Client: The target is a flavodoxin-like domain-containing protein.

Target sequence: MKILVAFYSKTGRTKKVANMIAAHLNADIEEISEIKNRGGKIGSFFSAGKDALLKKTSEIKKTAKDPSDYDVVVIGSPTWVGNICPAIRTYLKENKFKKVAFFITHGGGPGKILSEMEKLGGKPIATLEVRDKKVEDKNSKENIEKFCEKINLIRI

Starting minibinder: MLEYLPQYIRQFLEMGPEEDEEFEIGLNFVRDIAREYFRRTYGIENYTEEMLLSQPNLREAYNLTLEGRERARRRRQ

Folding the sequences together gives this model.
Amino acid sequence: MKILVAFYSKTGRTKKVANMIAAHLNADIEEISEIKNRGGKIGSFFSAGKDALLKKTSEIKKTAKDPSDYDVVVIGSPTWVGNICPAIRTYLKENKFKKVAFFITHGGGPGKILSEMEKLGGKPIATLEVRDKKVEDKNSKENIEKFCEKINLIRI
Amino acid sequence: MLEYLPQYIRQFLEMGPEEDEEFEIGLNFVRDIAREYFRRTYGIENYTEEMLLSQPNLREAYNLTLEGRERARRRRQ
């Protein structure tokens, strides 16, 4: 079974979770990159939030890995304004997946992000929520392991 | 659309903005969201300030930004 972990990360917190998942699953990994330059700290904050709140997509760089080559694609997004970040919205809309699983990071709550991801990418075989400040915590690592075990059950 | 707007402004305030210009960016964000809300919901291209303040989440986000600016001004004394 071939597994891909595809994710977007602005501050590195979602990237940490993605790397842990890929290591547990022995999966290929791809970081999704936005083409758009959003400017400085406050300007980029509001530019990103506006696009997320309005459910806009954002153009992404050509990916090196084709998700159609994988049996399971694990898709990760930070939560922006209770929603999917624009780059992952693009990825979900532009691709078709055999099976999907989702993970998200959030600071103030998950909002509608998992339901929105399901609308775009299909019903996930597993989901994971991780709080930004607790990515390194023992409990979060255990939840990541359980998420990966659920995905691995499909191999059997 | 508007449900998470006040919380987003609170996140901005936690970033510690200090200068009036930084808060103006936040006010313009609220105005941009108001424009899209009224356009998408009612087909209105030119909303008024009264219309913005009539919507609880827009009003809260707008007022939080103004209050944040006032607090920052007092800290700069």

Consultant: Every structure and binding outcome here is computed, not measured.

Client: What is the expected outcome of I25M?

Consultant: Probably unchanged binding, so the starting design stays. In the binder's second helix, methionine covers target Ile42 and Phe46 just as isoleucine does, although binder Tyr8 loses touch with Phe46.

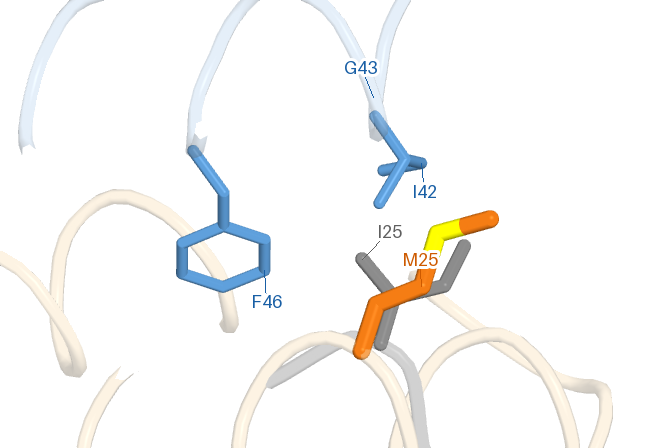
I25M beside target Ile42, Gly43 and Phe46, with the old side chain gray, the new one orange and target residues blue. Only one of the repeated predictions is pictured each time, with dashes for its possible hydrogen bonds; the description keeps to bonds found in a majority of the models.

Client: Assuming F12I were built, would it beat the starting design?

Consultant: Most likely, yes, and it becomes the current lead. This first-helix position keeps target Phe45 and Phe46 but gives up Ile42, which binder Pro17 picks up. Binder Tyr8 trades target Phe46 for Trp80. The smaller side chain may let its neighbours settle better, despite some lost contacts.

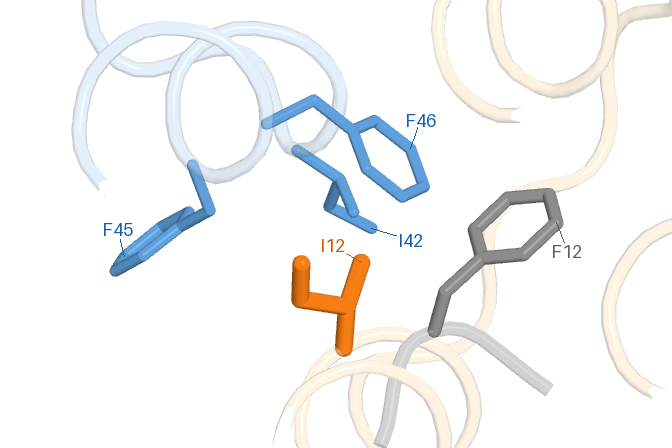
F12I with target Ile42, Phe45 and Phe46.

Client: I'm worried Q11W might wreck binding. Should I be?

Consultant: No, it is predicted to enhance it, so we keep it. Glutamine only grazes target Gly107 and Gly108. Tryptophan lies against target Phe45 and hydrogen-bonds to Asp132, plausibly because it offers both a broad ring and an NH donor.

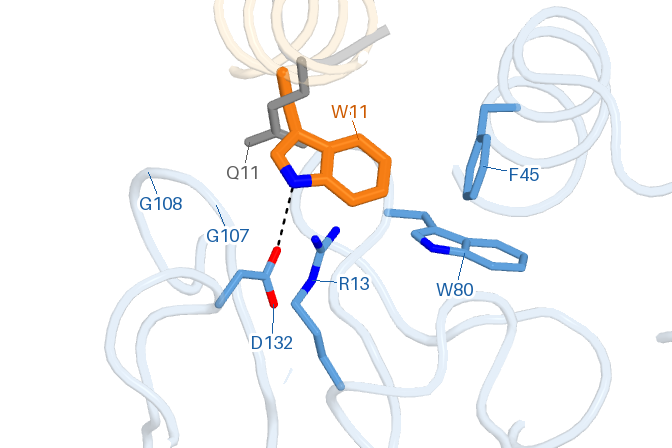
Q11W with target residues including Phe45, Gly107, Gly108 and Asp132.

Client: Is Q7S with I12F favourable or unfavourable?

Consultant: Strongly unfavourable, by prediction. In the first helix, serine loses glutamine's contact with target Gly108. Phe12 regains target Ile42, but binder Tyr8 leaves Trp80 and binder Trp11 loses its bond to Asp132. Either change could be responsible.

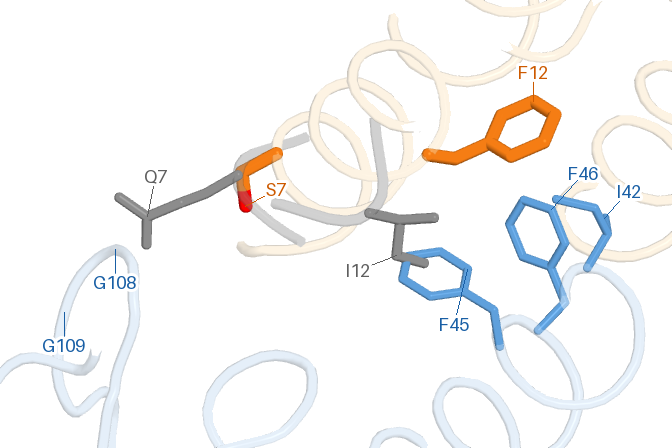
Q7S and I12F with target Ile42, Phe45, Phe46, Gly108 and Gly109.

Client: What should I expect from I25M with A72V?

Consultant: Probably improved binding, and both are carried forward. Met25 keeps target Phe46 and adds Gly43, while binder Trp11 gains Gly107. Position 72, in the fourth helix, has no lasting target contact with either residue. I25M looked neutral in the starting design, so neither change can take sole credit.

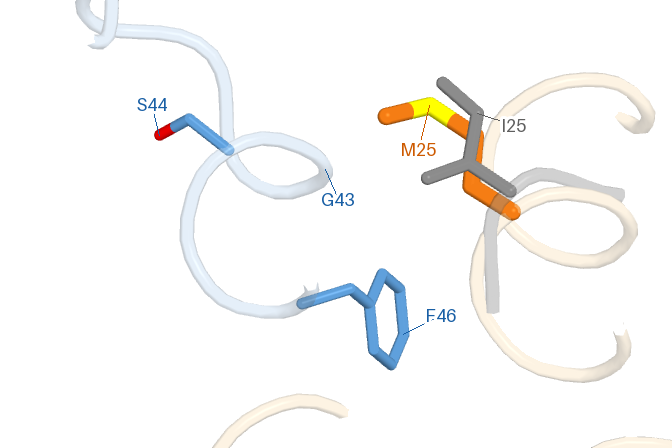
I25M with target Gly43, Ser44 and Phe46.

Client: Would an I12L candidate beat the current lead?

Consultant: Probably not; it would fall far short. Leucine still meets target Phe45 and Phe46, but binder Ile9 loses Phe46, and binder Tyr8 loses its packing against Phe45 and its hydrogen bond to the Gly49 backbone. The two isomers branch differently, so shape seems to matter as well as hydrophobicity.

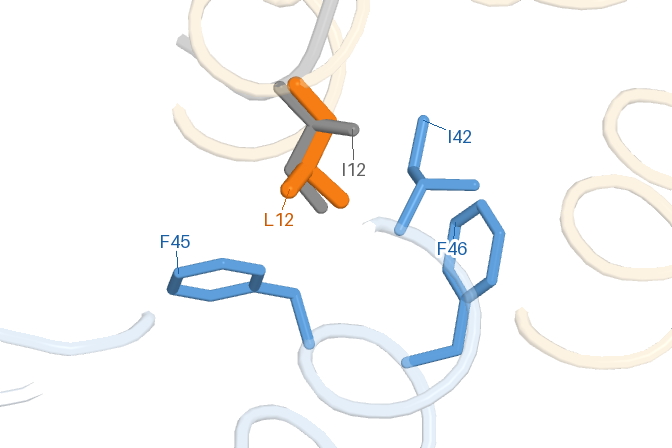
I12L with target Ile42, Phe45 and Phe46.

Client: Should I worry about Q7Y with E22F?

Consultant: Yes, binding is predicted to worsen sharply. Tyr7 loses glutamine's hydrogen bond to the backbone of target Gly108. In the second helix, Phe22 presses against target Ile42, Gly43 and Phe46, which glutamate only brushes. However, binder Trp11 loses Gly107 and Asp132, and binder Glu14 loses its salt bridge to Lys133. The added packing apparently cannot repay those losses.

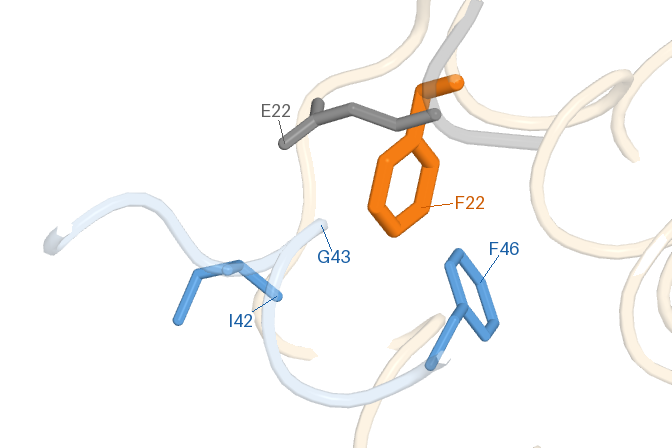
E22F with target Ile42, Gly43 and Phe46.

Client: State whether F29W is favourable or unfavourable.

Consultant: It looks very unfavourable. Binder Phe29, in the second helix, rests on target Phe46, Gly49 and Lys50. Tryptophan keeps all three and adds Val81, so the contacts don't explain the drop. The larger ring may simply fit poorly.

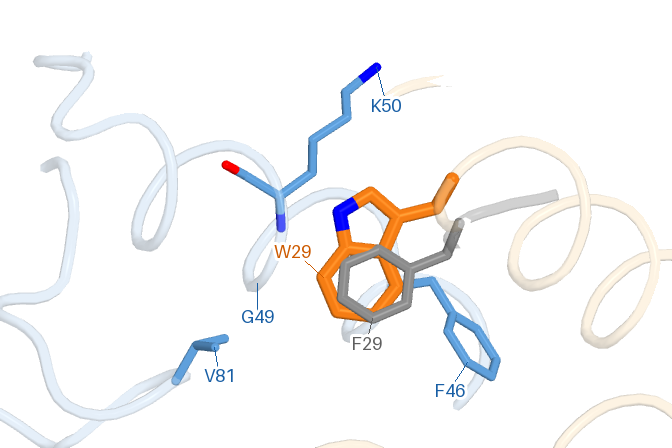
F29W with target Phe46, Gly49, Lys50 and Val81.

Client: What is the expected outcome of W11E with I12Y?

Consultant: Probably much diminished binding. Glu11 still touches target Phe45 but loses Gly107 and Asp132, whose negative charge it may repel. Tyr12 adds target Ile42, yet binder Tyr8 leaves Trp80, as it does with phenylalanine at 12.

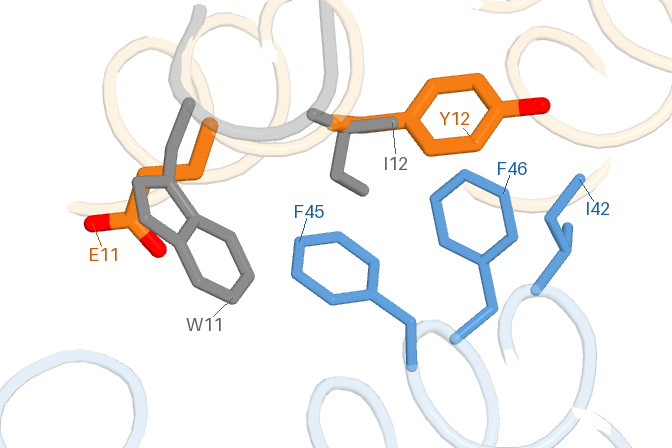
W11E and I12Y with target Ile42, Phe45 and Phe46, the old binder laid onto the new pose.

Client: If E22F with R40M were built, would it beat the current lead?

Consultant: Probably not; it would fall short. At the second helix's far end, position 40 hardly reaches target Leu54 either way. Phe22 sits against target Ile42 and Phe46, and again binder Trp11 and Glu14 lose their bonds to Asp132 and Lys133. That repetition points toward Phe22, though it is not tested alone.

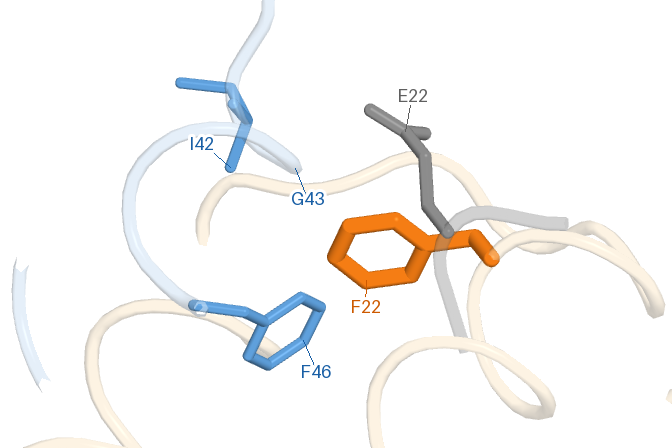
E22F with target Ile42, Gly43 and Phe46.

Client: Might W11N with F29Y wreck binding?

Consultant: Yes, a large loss is predicted. Asn11 gives up target Phe45 and Asp132, only skimming Gly107 and Gly108. Tyr29 keeps target Phe46 and Lys50 but trades Gly49 for Ser47. Both positions are disturbed, so this candidate cannot apportion the blame.

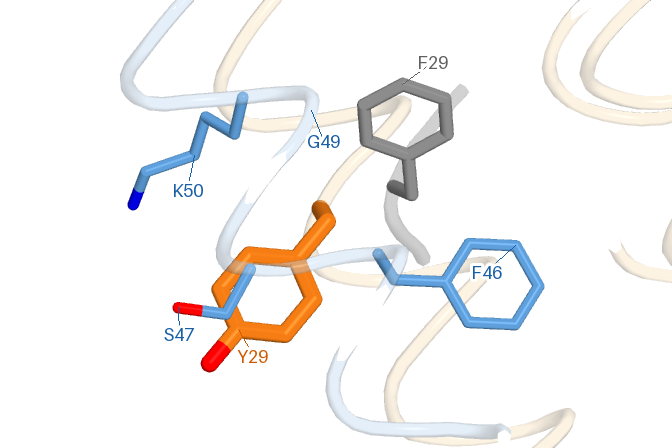
F29Y with target Phe46, Ser47, Gly49 and Lys50.

Client: Is L5I with P17I favourable or unfavourable?

Consultant: Favourable in the predictions, and both join the current lead. In the first helix, Leu5 only grazes target Val81, whereas Ile5 nestles against Leu53. In the loop after that helix, Ile17 keeps proline's contact with target Ile42 and adds Phe46. Both extend hydrophobic coverage, and either could supply the gain.

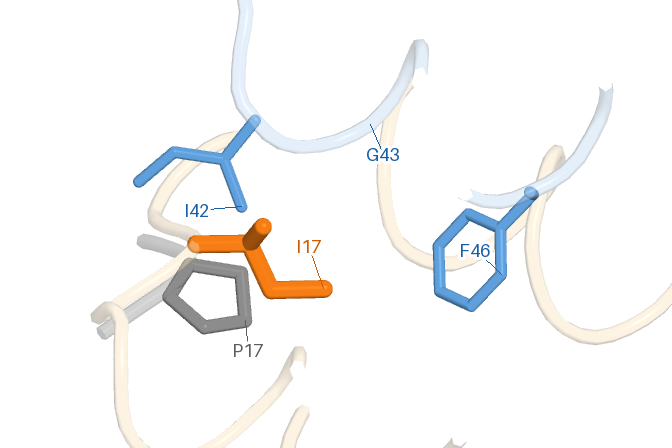
P17I with target Ile42, Gly43 and Phe46.

Client: What should I expect from F29Y alone?

Consultant: Probably much weaker binding. The ring keeps target Phe46 and Lys50 but loses Gly49. Since tryptophan also fares badly, I infer a snug site that suits a plain phenyl ring and tolerates extra bulk or polarity poorly.

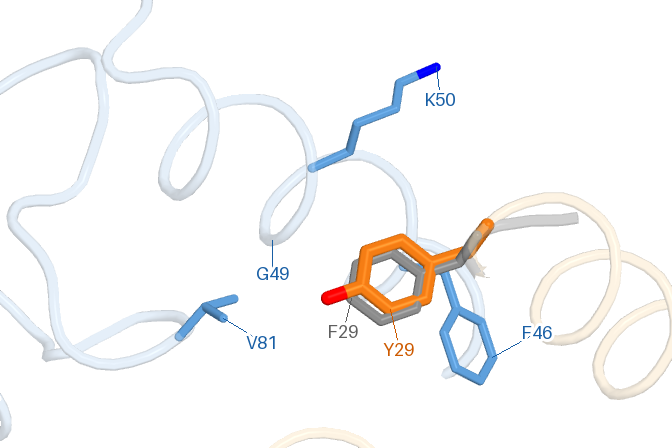
F29Y with target Phe46, Gly49, Lys50 and Val81.

Client: Assuming I33S were built, would it outdo the current lead?

Consultant: Probably not; it is predicted to bind less well. Binder Ile33, in the second helix, leans on target Leu53, which serine scarcely reaches. A small polar side chain presumably leaves that leucine less covered.

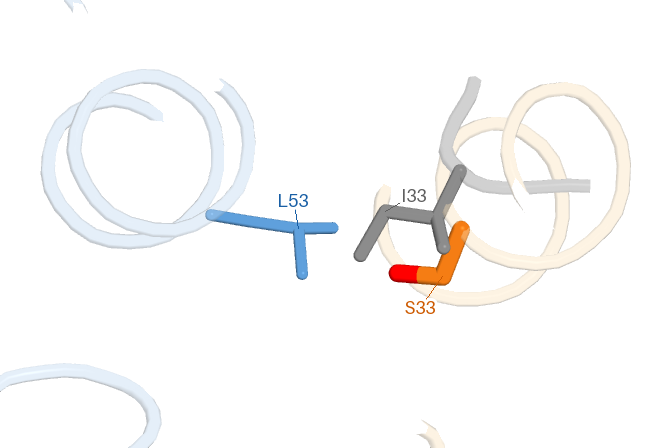
I33S with target Leu53.

Client: I'm uneasy about E22L with F29Y. Should I be?

Consultant: Yes, predicted binding drops steeply. In the current lead, binder Glu22 hydrogen-bonds to the backbone of target Ile42 and Gly43. Leucine cannot, and touches Phe46 instead, while binder Ile9 and Ile17 lose that residue. Tyr29 again misses target Gly49. F29Y is predicted to be very damaging alone, so leucine's share is unclear.

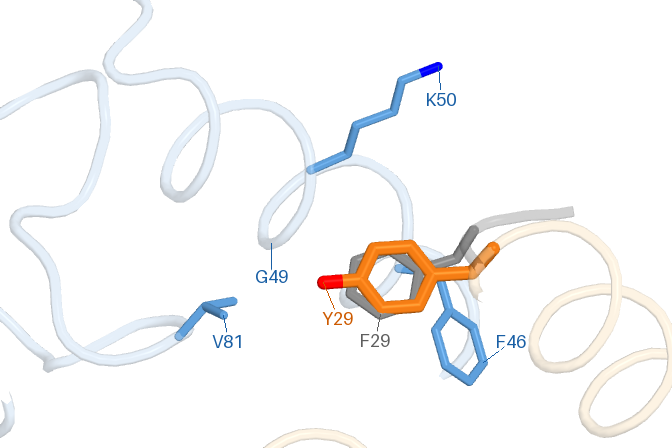
F29Y with target Phe46, Gly49, Lys50 and Val81.

Client: State whether Y8F with E22M is favourable or unfavourable.

Consultant: Strongly unfavourable, as modelled. Binder Tyr8, in the first helix, hydrogen-bonds to the backbone of target Phe45 and Gly49. Phenylalanine lacks the hydroxyl, losing those bonds and the Trp80 contact. Met22 trades glutamate's backbone bonds for packing against target Ile42 and Phe46, and binder Trp11 loses Asp132. These polar anchors seem valuable, though their effects aren't separated.

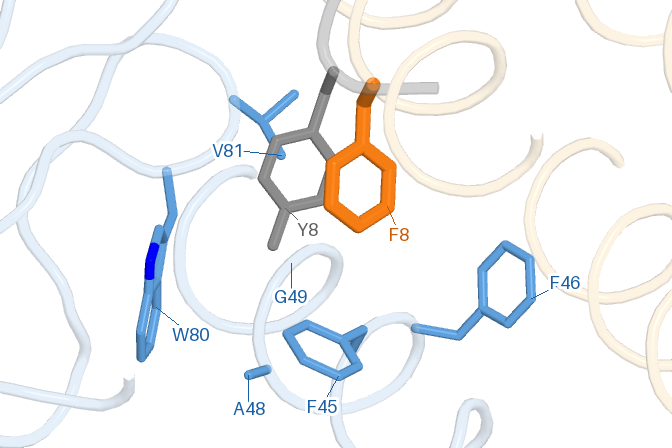
Y8F with target residues including Phe45, Gly49, Trp80 and Val81.

Client: What is the expected outcome of W11V with M15I?

Consultant: Probably greatly diminished binding. Val11 makes no lasting contact, forfeiting target Phe45 and Asp132. At the end of the first helix, Ile15 keeps target Phe45 but loses methionine's contact with Ile42. Binder Tyr8 and Glu22 also lose backbone bonds. Both replacements may lack the necessary reach.

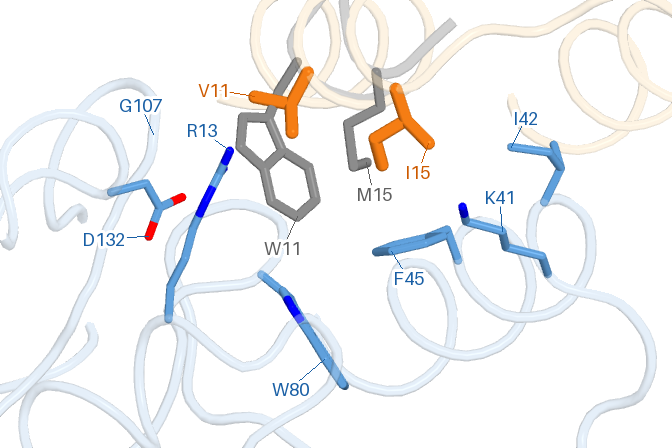
W11V and M15I with target residues including Ile42, Phe45 and Asp132.

Client: Would Y8I with I12M beat the current lead?

Consultant: Probably not; it would fall far short. The candidate cannot be placed reliably on the target, so its contacts are unknown. Ile8 lacks tyrosine's ring and hydroxyl, and Met12 lacks isoleucine's branched shape. Either might unsettle the fit around target Phe45.

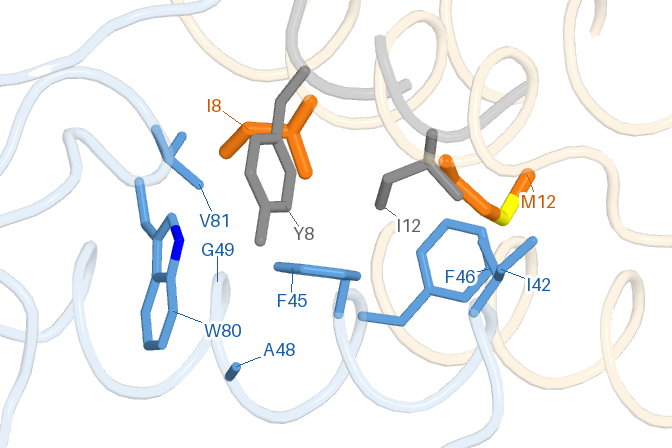
Y8I and I12M with target residues including Phe45, Phe46, Gly49 and Trp80, the variant laid onto the earlier design's pose.

Client: Should I worry about I12F with E21K?

Consultant: Yes, binding is predicted to be far worse. Binder Glu21, early in the second helix, only brushes target Lys41, and lysine makes no lasting contact. Phe12 adds target Ile42, but once more binder Tyr8 loses Trp80 and binder Trp11 loses Asp132. That recurring pattern suggests the ring displaces its neighbours, though the charge reversal may contribute.

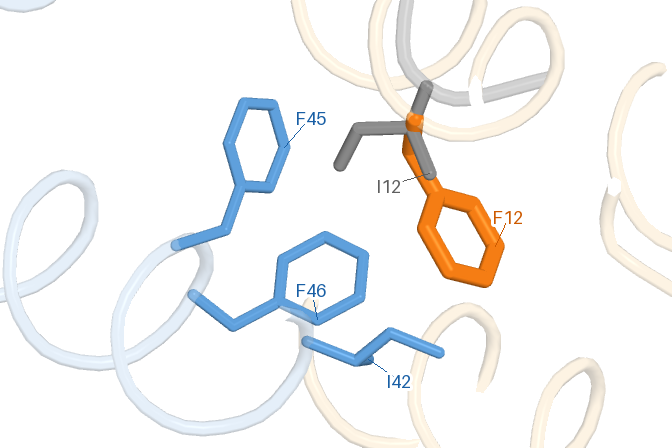
I12F with target Ile42, Phe45 and Phe46, the old binder laid onto the new pose.

Client: Which design is best overall?

Consultant: The one carrying L5I, Q11W, F12I, P17I, I25M and A72V. It is predicted to bind far better than the start, with a confidently modelled interface.

Final sequence: MLEYIPQYIRWILEMGIEEDEEFEMGLNFVRDIAREYFRRTYGIENYTEEMLLSQPNLREAYNLTLEGRERVRRRRQ

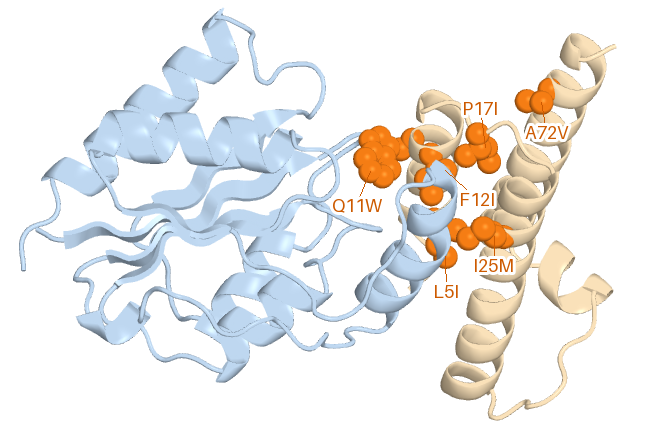
The final complex, with the target pale blue, the binder pale orange and side chains that differ from the start as orange spheres.

Client: What does this target want from a binder?

Consultant: The predictions favour closely fitted hydrophobic coverage of the target helix bearing Ile42, Phe45, Phe46, Gly49 and Leu53. On the binder, that means isoleucine at 12, phenylalanine at 29 and a hydrophobic residue such as isoleucine at 33. Ile5, Met15, Ile17 and Met25 add coverage, with less certain individual value.

They also favour polar anchors. Binder Trp11 covers target Phe45 while bonding to Asp132, and it improves predicted binding on its own. Binder Tyr8, Gln7 and Glu22 bond to target backbone, and Glu14 and Asp32 pair with target Lys133 and Lys50, though none of these is tested alone.

The changes to avoid are leucine or aromatic rings at 12, tyrosine or tryptophan at 29, serine at 33, and probably any that trade hydrogen bonds for bulk. An extra contact often comes with weaker predicted binding, so judge each change by what its neighbours keep as well.